The target is V-type ATP synthase subunit F from Thermoprotei.

Target sequence: MSKAIFIGSDYFSGFFNLLGFSTYAYKGDCNNAIDFIEKNIESVKIVVLSRMIEPACINIIMKRLESQNVNYIIIPELSDIEKENIDEYYDRIIKTLIGM

Starting binder sequence: DPLKIFLAVLAHFFLQAAALVEEPAEELGEEESEEVKSVMRYFKEFAERAQKLVYKRYSDDVIKHIEERAKNFANDLKEIAEENAQ

This is the structural model for those sequences.
């Protein structure tokens, strides 16, 4: 059981593995991502979620983590960093958290 | 403001994460080490821009709250990385 997990692009897996995270490569399979979280829900202290995960899935995961007082953050993907202004990226994240 | 909280947490998280990964990345093969360093560079650039945005746009009270929360994430990250290093 892992104290830290990352769900997102496999490109980031090496980075997070060196930090001590267990990683799950997300391929549009929300139910499998949720299962990965549930397997670790009693041990996990930090969850890092990629922006690539669709909003409906992110919302489900966030609600589960919040109910268990698990710290989490949502990080950009490479395409988000290269193609968008950081302000616009964060504005979309905040609209998801507040307006939904 | 949740946006401001995310900016501060991400900035501190990536700066701390980059520092903790730097030495272990040198133990990897050349190709694997370069991939990890590429990820580190992207997140470091993102963190620096996020910090500028946070301090430019927010009141002292909000910044203080953001920094406190970001320190909590950074402390948890450091603890986990130290346990992983044995």
């Amino acid at each position: 059981m892992s104290k830290a997990i990352f769900i997102g692009s496999d490109y980031f897996s090496g980075f997070f593995n060196l930090l001590g995270f267990s990683t799950y490569a997300y391929k549009g399979d929300c139910n499998n991502a949720i299962d990965f979280i549930e397997k670790n829900i009693e041990s996990v202290k930090i969850v890092v979620l990629s922006r690539m995960i669709e909003p409906a899935c992110i919302n489900i995961i966030m609600k589960r983590l919040e109910s268990q007082n698990v710290n989490y953050i949502i990080i950009p993907e490479l395409s988000d960093i290269e193609k968008e202004n950081i302000d616009e990226y964060y504005d979309r994240i905040i609209k998801t958290l507040i307006g939904m | 403001d949740p946006l401001k909280i995310f900016l501060a947490v991400l900035a501190h998280f990536f700066l701390q994460a980059a520092a903790l990964v730097e030495e272990p990345a040198e133990e990897l093969g050349e190709e694997e080490s370069e991939e990890v360093k590429s990820v580190m560079r992207y997140f470091k650039e993102f963190a620096e821009r996020a910090q500028k945005l946070v301090y430019k746009r927010y009141s002292d009270d909000v910044i203080k709250h953001i920094e406190e929360r970001a320190k909590n994430f950074a402390n948890d990250l450091k603890e986990i990385a130290e346990e992983n290093a044995q």

Every structure and effect described here was computed by prediction, and none was measured.

The first mutant was L28→V + F46→V + N84→I. Binder L28 grazed target L18, and binder F46 lay against target P76, I81 and Y90. Binder N84 hydrogen-bonded to the target's L18 backbone and touched L19 and G20. With these mutations in place, the binder was predicted to underperform the starting sequence. No reliable complex emerged. Losing a large ring or a hydrogen bond could have been costly, but the mutations could not be judged separately.

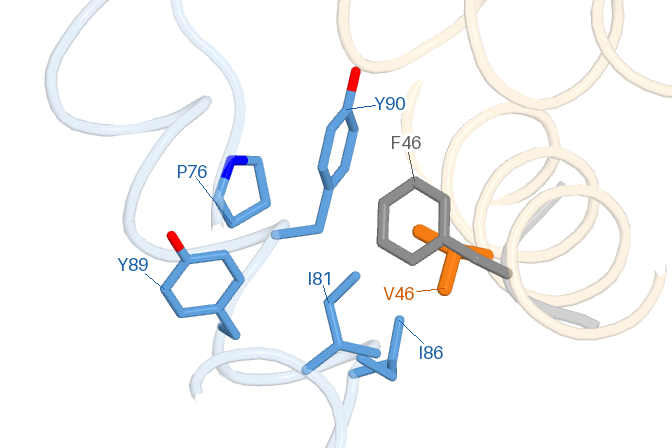
F46→V near target P76, I81 and Y90, with the old side chain gray, the new one orange and target residues blue. Only one of the repeated predictions is pictured each time, with dashes for its possible hydrogen bonds; the text counts only contacts that most of the models share.

L10→H changed a residue in the binder's first helix that rested on target I73. The predicted effect was stronger binding. Histidine kept that contact and added a hydrogen bond to the backbone of target I74, while binder Y42 and F46 gained contacts with target P76 and I93, respectively. The ring probably suited this strand because it could both pack and satisfy a polar backbone group. This mutant became the parent sequence.

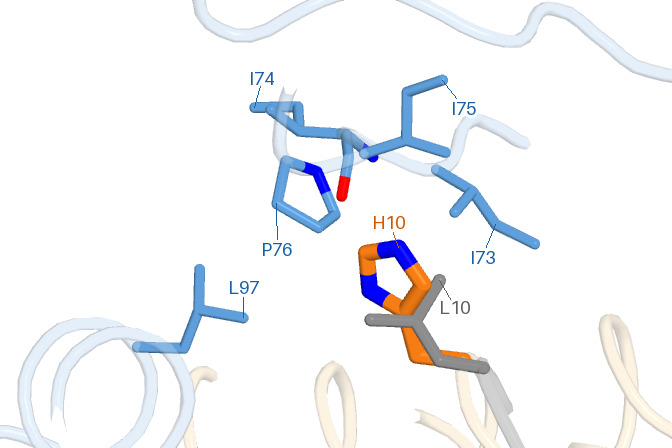
L10→H beside target I73, I74 and I75.

V21→W replaced a binder valine nestled among target F15, L18 and L19. The computed outcome, relative to the parent sequence, was a large loss. The model could not place the binder with confidence. Valine already met this hydrophobic helix face, so there was probably no room for an indole ring.

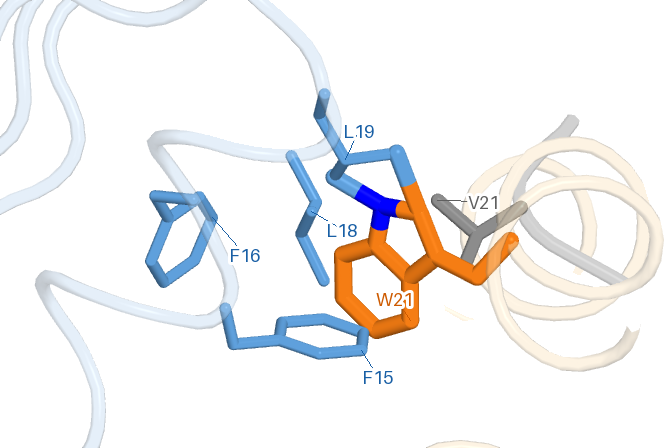
V21→W among target F15, L18 and L19.

Next came Y42→M + F73→H. Binder Y42 touched target F12, P76 and L78, and made hydrogen bonds involving backbone atoms with P76 and Y90. Binder F73 covered target N71, Y72 and I73. Were the binder to take on both mutations, the expected result would be much weaker binding. The pose was uncertain. A more polar ring may have suited the target strand poorly, though methionine's share of the loss was unknown.

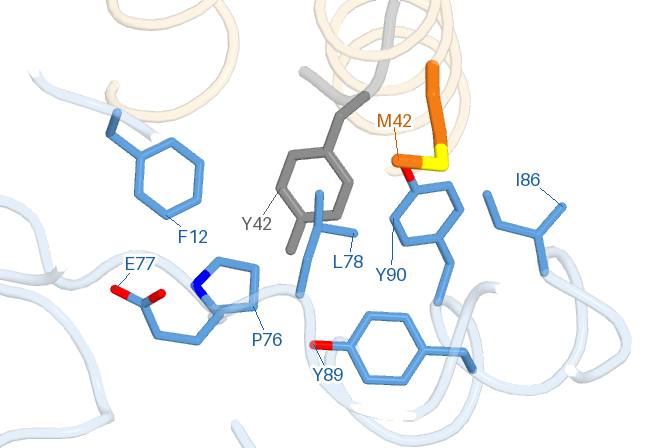
Y42→M near target F12, P76 and L78.

In R49→Q + F73→W + D76→P, binder R49 had formed a salt bridge with target D87 and leaned on Y90. Binder F73 had covered target N71 to I73, and binder D76 had touched target K45 and I46. On the prediction, I'd call this mutant a loser for binding. Q49 reached only target I86, W73 lost target N71, and P76 of the binder kept the aspartate's neighbours. The missing salt bridge was one plausible cause, and proline, which cannot donate a backbone hydrogen bond, may have strained the third helix.

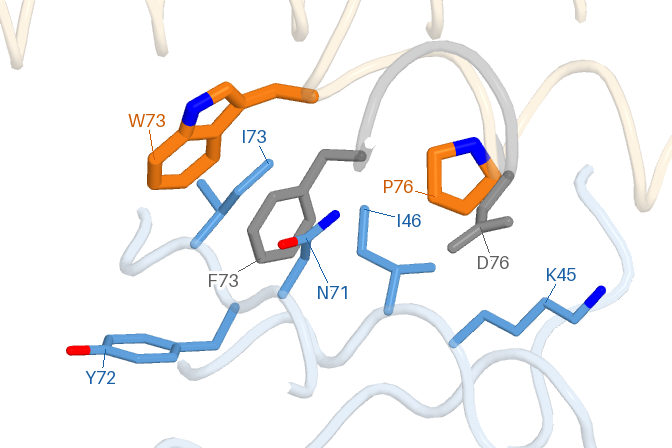
F73→W + D76→P against target K45, I46, N71, Y72 and I73.

Y42→E + D76→S altered the binder tyrosine lying on target F12, P76 and L78, and the aspartate beside target K45 and I46. With this pair, the modelled binder fell short of the parent sequence. No dependable pose was found. A carboxylate among nonpolar side chains is costly to strip of water, which might explain the loss, but serine could also have contributed.

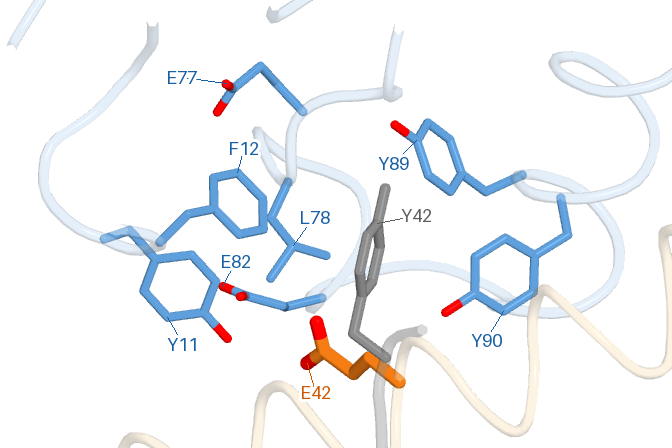
Y42→E near target F12, L78 and Y90.

F43→Y added a hydroxyl to a binder ring surrounded by target F12, F15, F16 and I75. The likely effect, as computed, was weaker binding. Tyrosine hydrogen-bonded to the backbone of target P76 but lost F16. The binder's first helix gained contacts, while its Y42, F46 and R49 each lost some. Accommodating the hydroxyl seemingly shifted the second helix, at a cost the new bond did not repay.

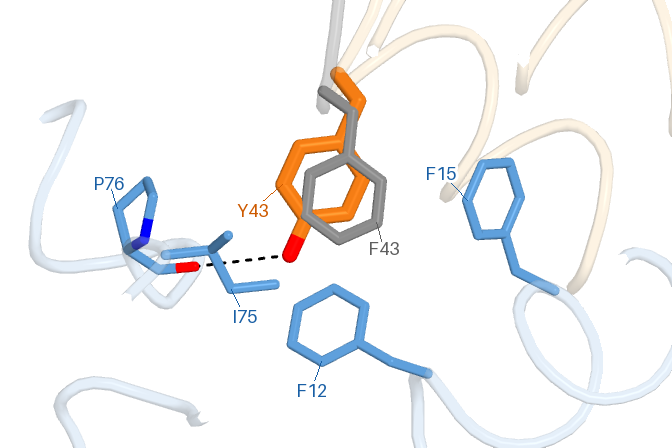
F43→Y among target F12, F15, I75 and P76.

L28→N + V39→I changed a binder loop residue resting on target L18 and a helical one set against target Y11, F12 and F15. Compared with the parent sequence, the predicted outcome was a heavy loss, with no trustworthy pose. Isoleucine may have crowded the aromatic cluster, or asparagine may have given up useful hydrophobic contact.

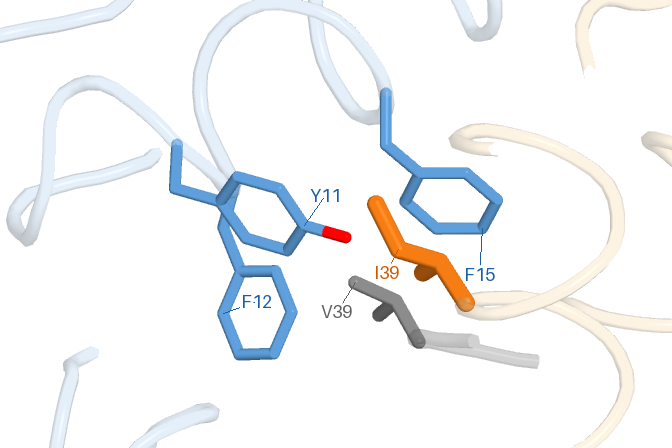
V39→I against target Y11, F12 and F15.

R49→K kept the positive charge of the binder residue that paired with target D87 and lay on Y90. Were the binder to adopt it, the model would expect a loss of binding. Lysine, like glutamine earlier, touched only target I86 and made no salt bridge. Charge alone thus seemed insufficient: arginine's reach and flat guanidinium group probably let it engage the aspartate and the ring together.

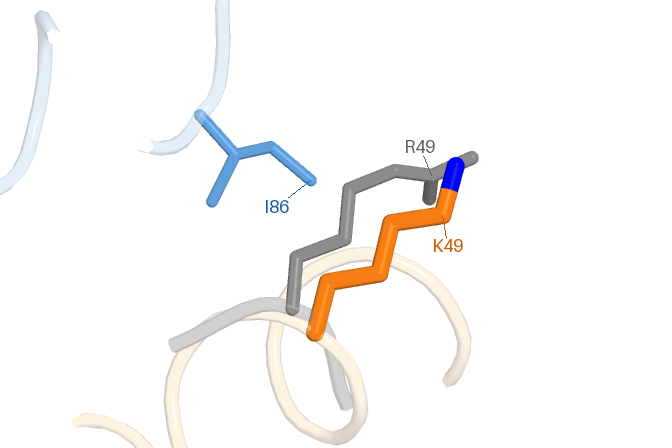
R49→K beside target I86.

L3→V + K4→P lay at the binder's N-terminus, where L3 brushed target L97 and I98 and K4 had no consistent partner. I'd call this mutant a predicted winner. V3 packed against target I94, L97 and I98, while the proline made no lasting contact. Binder F6 gained target I93, and binder L7 and H10 reached target Y90, although some contacts elsewhere lapsed. Valine may have seated the helix more closely, and proline is well tolerated in a helix's first turn. The pair was carried forward.

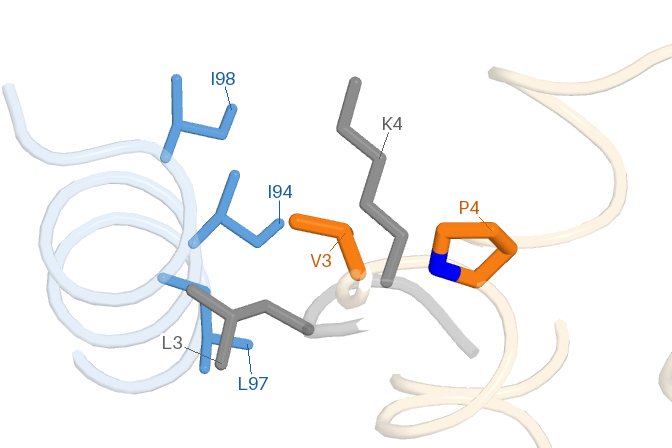
L3→V + K4→P near target I94, L97 and I98.

A18→F enlarged a binder residue that only skimmed target F15. With phenylalanine there, the binder was predicted to trail the parent sequence. The ring did pack on F15, but binder A17 lost that same partner and binder F43 lost target F16. The added bulk apparently displaced existing packing.

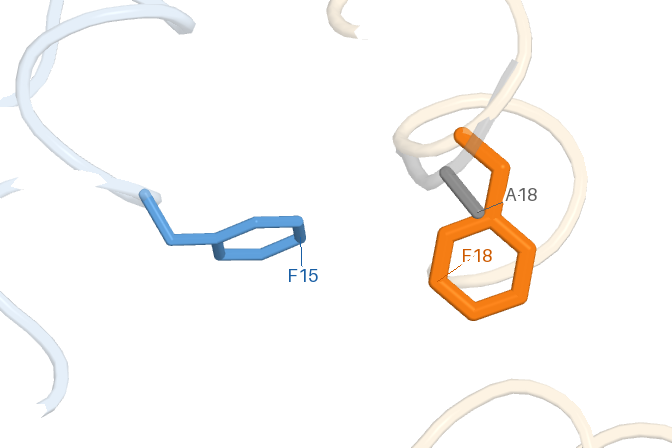
A18→F beside target F15.

F43→Y + F73→R + E83→Q touched three sites. Binder F43 sat among target F12, F15, F16 and I75, binder F73 lay on target I46, N71 and I73, and binder E83 formed a salt bridge with target K3. The expected effect was far weaker binding, and the complex could not be modelled confidently. F43→Y had already scored poorly alone. Putting a charge on a largely nonpolar patch and removing an ion pair plausibly deepened the loss.

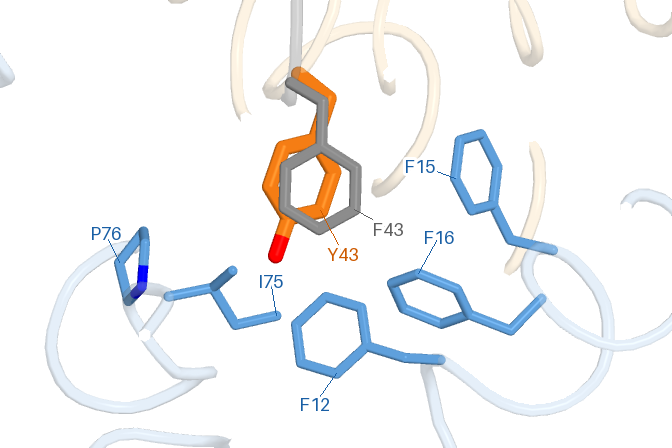
F43→Y near target F12, F15, F16 and I75.

Y42→F removed the hydroxyl from a binder ring that now contacted target F12, P76 and I81. Against the parent sequence, the computed outcome was a wash. Phenylalanine held those contacts and added target E77 and L78, suggesting that the hydroxyl was dispensable. The parent sequence kept its tyrosine.

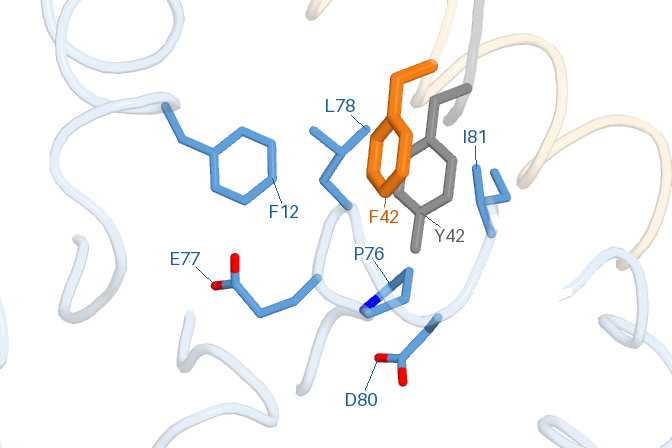
Y42→F among target F12, P76, E77, L78 and I81.

In F14→H + A25→H, binder F14 had packed against target I73 and I75, and binder A25 had scarcely met target L18. Were the binder to carry both histidines, the predicted result would be a severe loss of binding. No convincing pose remained. Unlike position 10, position 14 may have offered no partner for a polar ring, though crowding at position 25 was also possible.

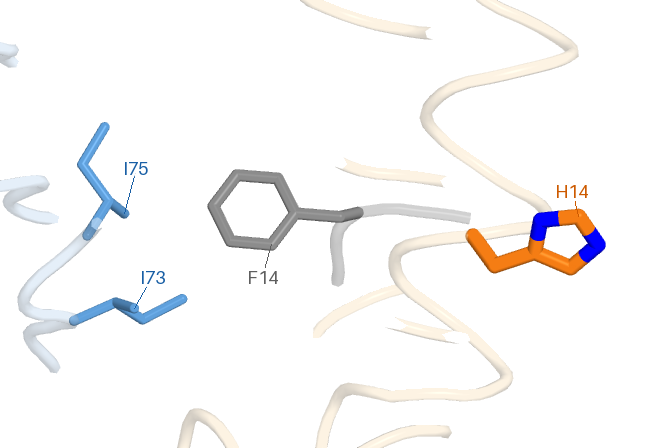
F14→H beside target I73 and I75.

E35→T replaced a binder glutamate in glancing contact with target Y11. Going by the model, I'd call it neutral for binding. Threonine packed on Y11, but this peripheral contact apparently added little, and the mutation was not kept.

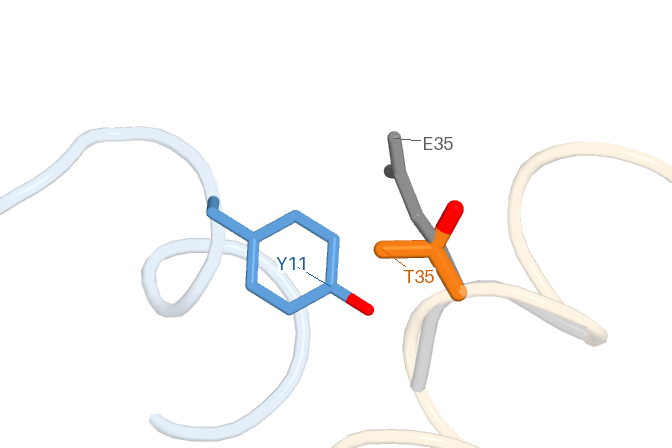
E35→T beside target Y11.

F13→Y modified a binder ring lying across target I46, V48 and I73. With tyrosine in place, the binder was computed to bind less well than the parent sequence. Only the I73 contact survived at that position. Binder R57 gained a salt bridge to target D91, but binder V3, P24 and L77 lost hydrophobic contacts. As at position 43, a hydroxyl seemed unwelcome on a nonpolar surface.

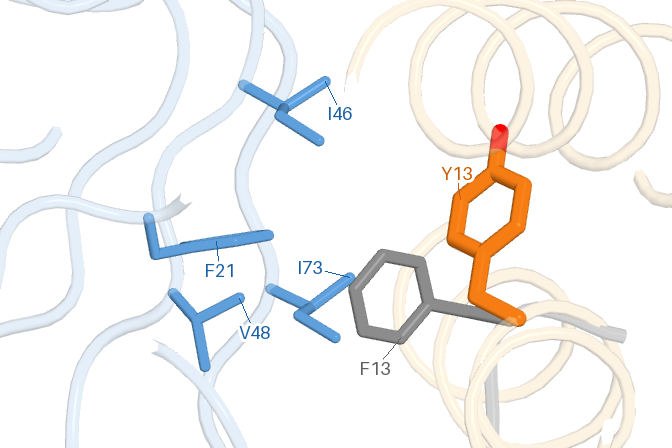
F13→Y near target F21, I46, V48 and I73.

E35→P + Y42→L + F46→Y all fell in the binder's second helix. E35 grazed target Y11, and Y42 touched target F12, P76 and I81. Binder F46 lay against target P76, I86, Y89 and Y90, with a backbone hydrogen bond to Y90. The predicted effect was stronger binding. Yet P35 had no steady partner, L42 kept only target I81, and Y46 simply reproduced the old contacts, while some packing elsewhere disappeared. The contacts did not explain the gain. All three mutations entered the parent sequence.

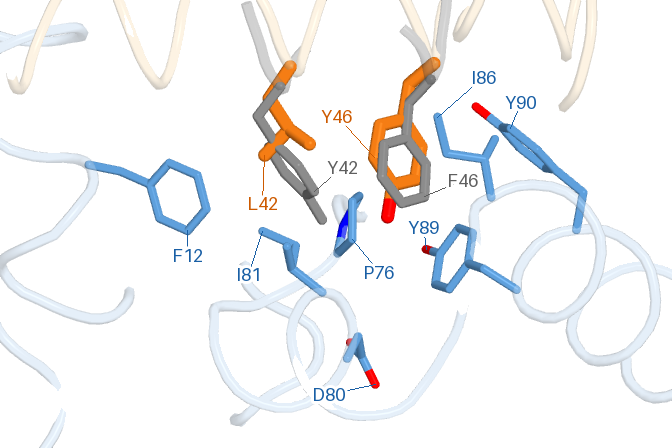
F46→Y + Y42→L near target F12, P76, I81, I86 and Y90.

Y46→L + D76→I changed that new binder tyrosine, still on target P76, I86, Y89 and Y90, and the binder aspartate next to target I46. Relative to the parent sequence, the predicted outcome was a large gain. L46 gave up Y89 but kept the rest, including the backbone hydrogen bond, and I76 touched both target I46 and N71. Binder L42 and F43 regained target F12 and I75, respectively, and binder S38 hydrogen-bonded to target Y11, although the first helix shed some contacts. Leucine may have let the second helix settle, and isoleucine probably suited the nonpolar I46 better than a carboxylate. Neither was tested alone, and both were kept.

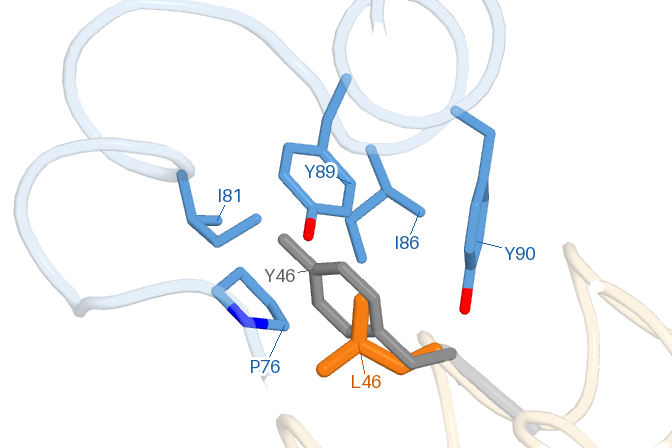
Y46→L among target P76, I81, I86, Y89 and Y90.

S38→K replaced the binder serine hydrogen-bonded to target Y11. Were the binder to take on this lysine, the model would anticipate essentially no change in binding. Lysine only brushed Y11, and binder F43 lost target I75. The hydrogen bond apparently mattered little, and the parent sequence stayed as it was.

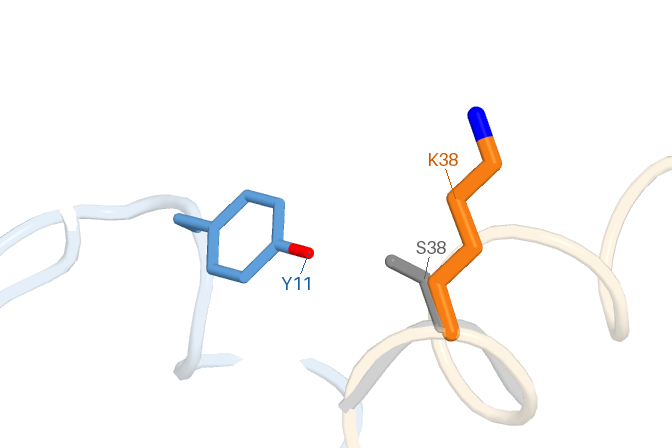
S38→K beside target Y11.

The best design overall differed from the start by L3→V + K4→P + L10→H + E35→P + Y42→L + F46→L + D76→I. It had a confidently modelled interface and was predicted to bind far better than the starting sequence.

Final binder sequence: DPVPIFLAVHAHFFLQAAALVEEPAEELGEEESEPVKSVMRLFKELAERAQKLVYKRYSDDVIKHIEERAKNFANILKEIAEENAQ

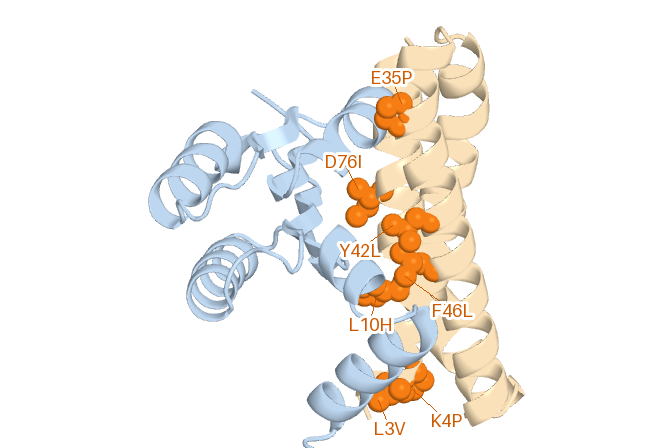
The whole final complex, with the target pale blue, the binder pale orange and side chains that differ from the start as orange spheres.

For this target, the predictions favored a closely fitted hydrophobic surface. Binder V21, V36, V39 and F43 covered the target helix bearing F12, F15 and L18, while binder F13, F14 and F73 covered the strands around target I73. Leucine served at binder positions 42 and 46, near target I81 and Y90, and isoleucine at 76, against target I46. V3, following the N-terminal proline of the binder's sequence, met target I94. These last four residues all arrived in combinations, so their individual worth remained uncertain.

The best-supported polar choices were histidine at binder position 10, for the backbone of target I74, and arginine at 49, for target D87. Binder E83 and N84 also kept their polar contacts, though neither was tested alone, and positions 35 and 38 tolerated change. The predictions argued against large rings at binder positions 18 and 21, hydroxyls on the rings at 13 and 43, and lysine at 49. Less directly, they discouraged polar or charged replacements at 14, 42 and 73.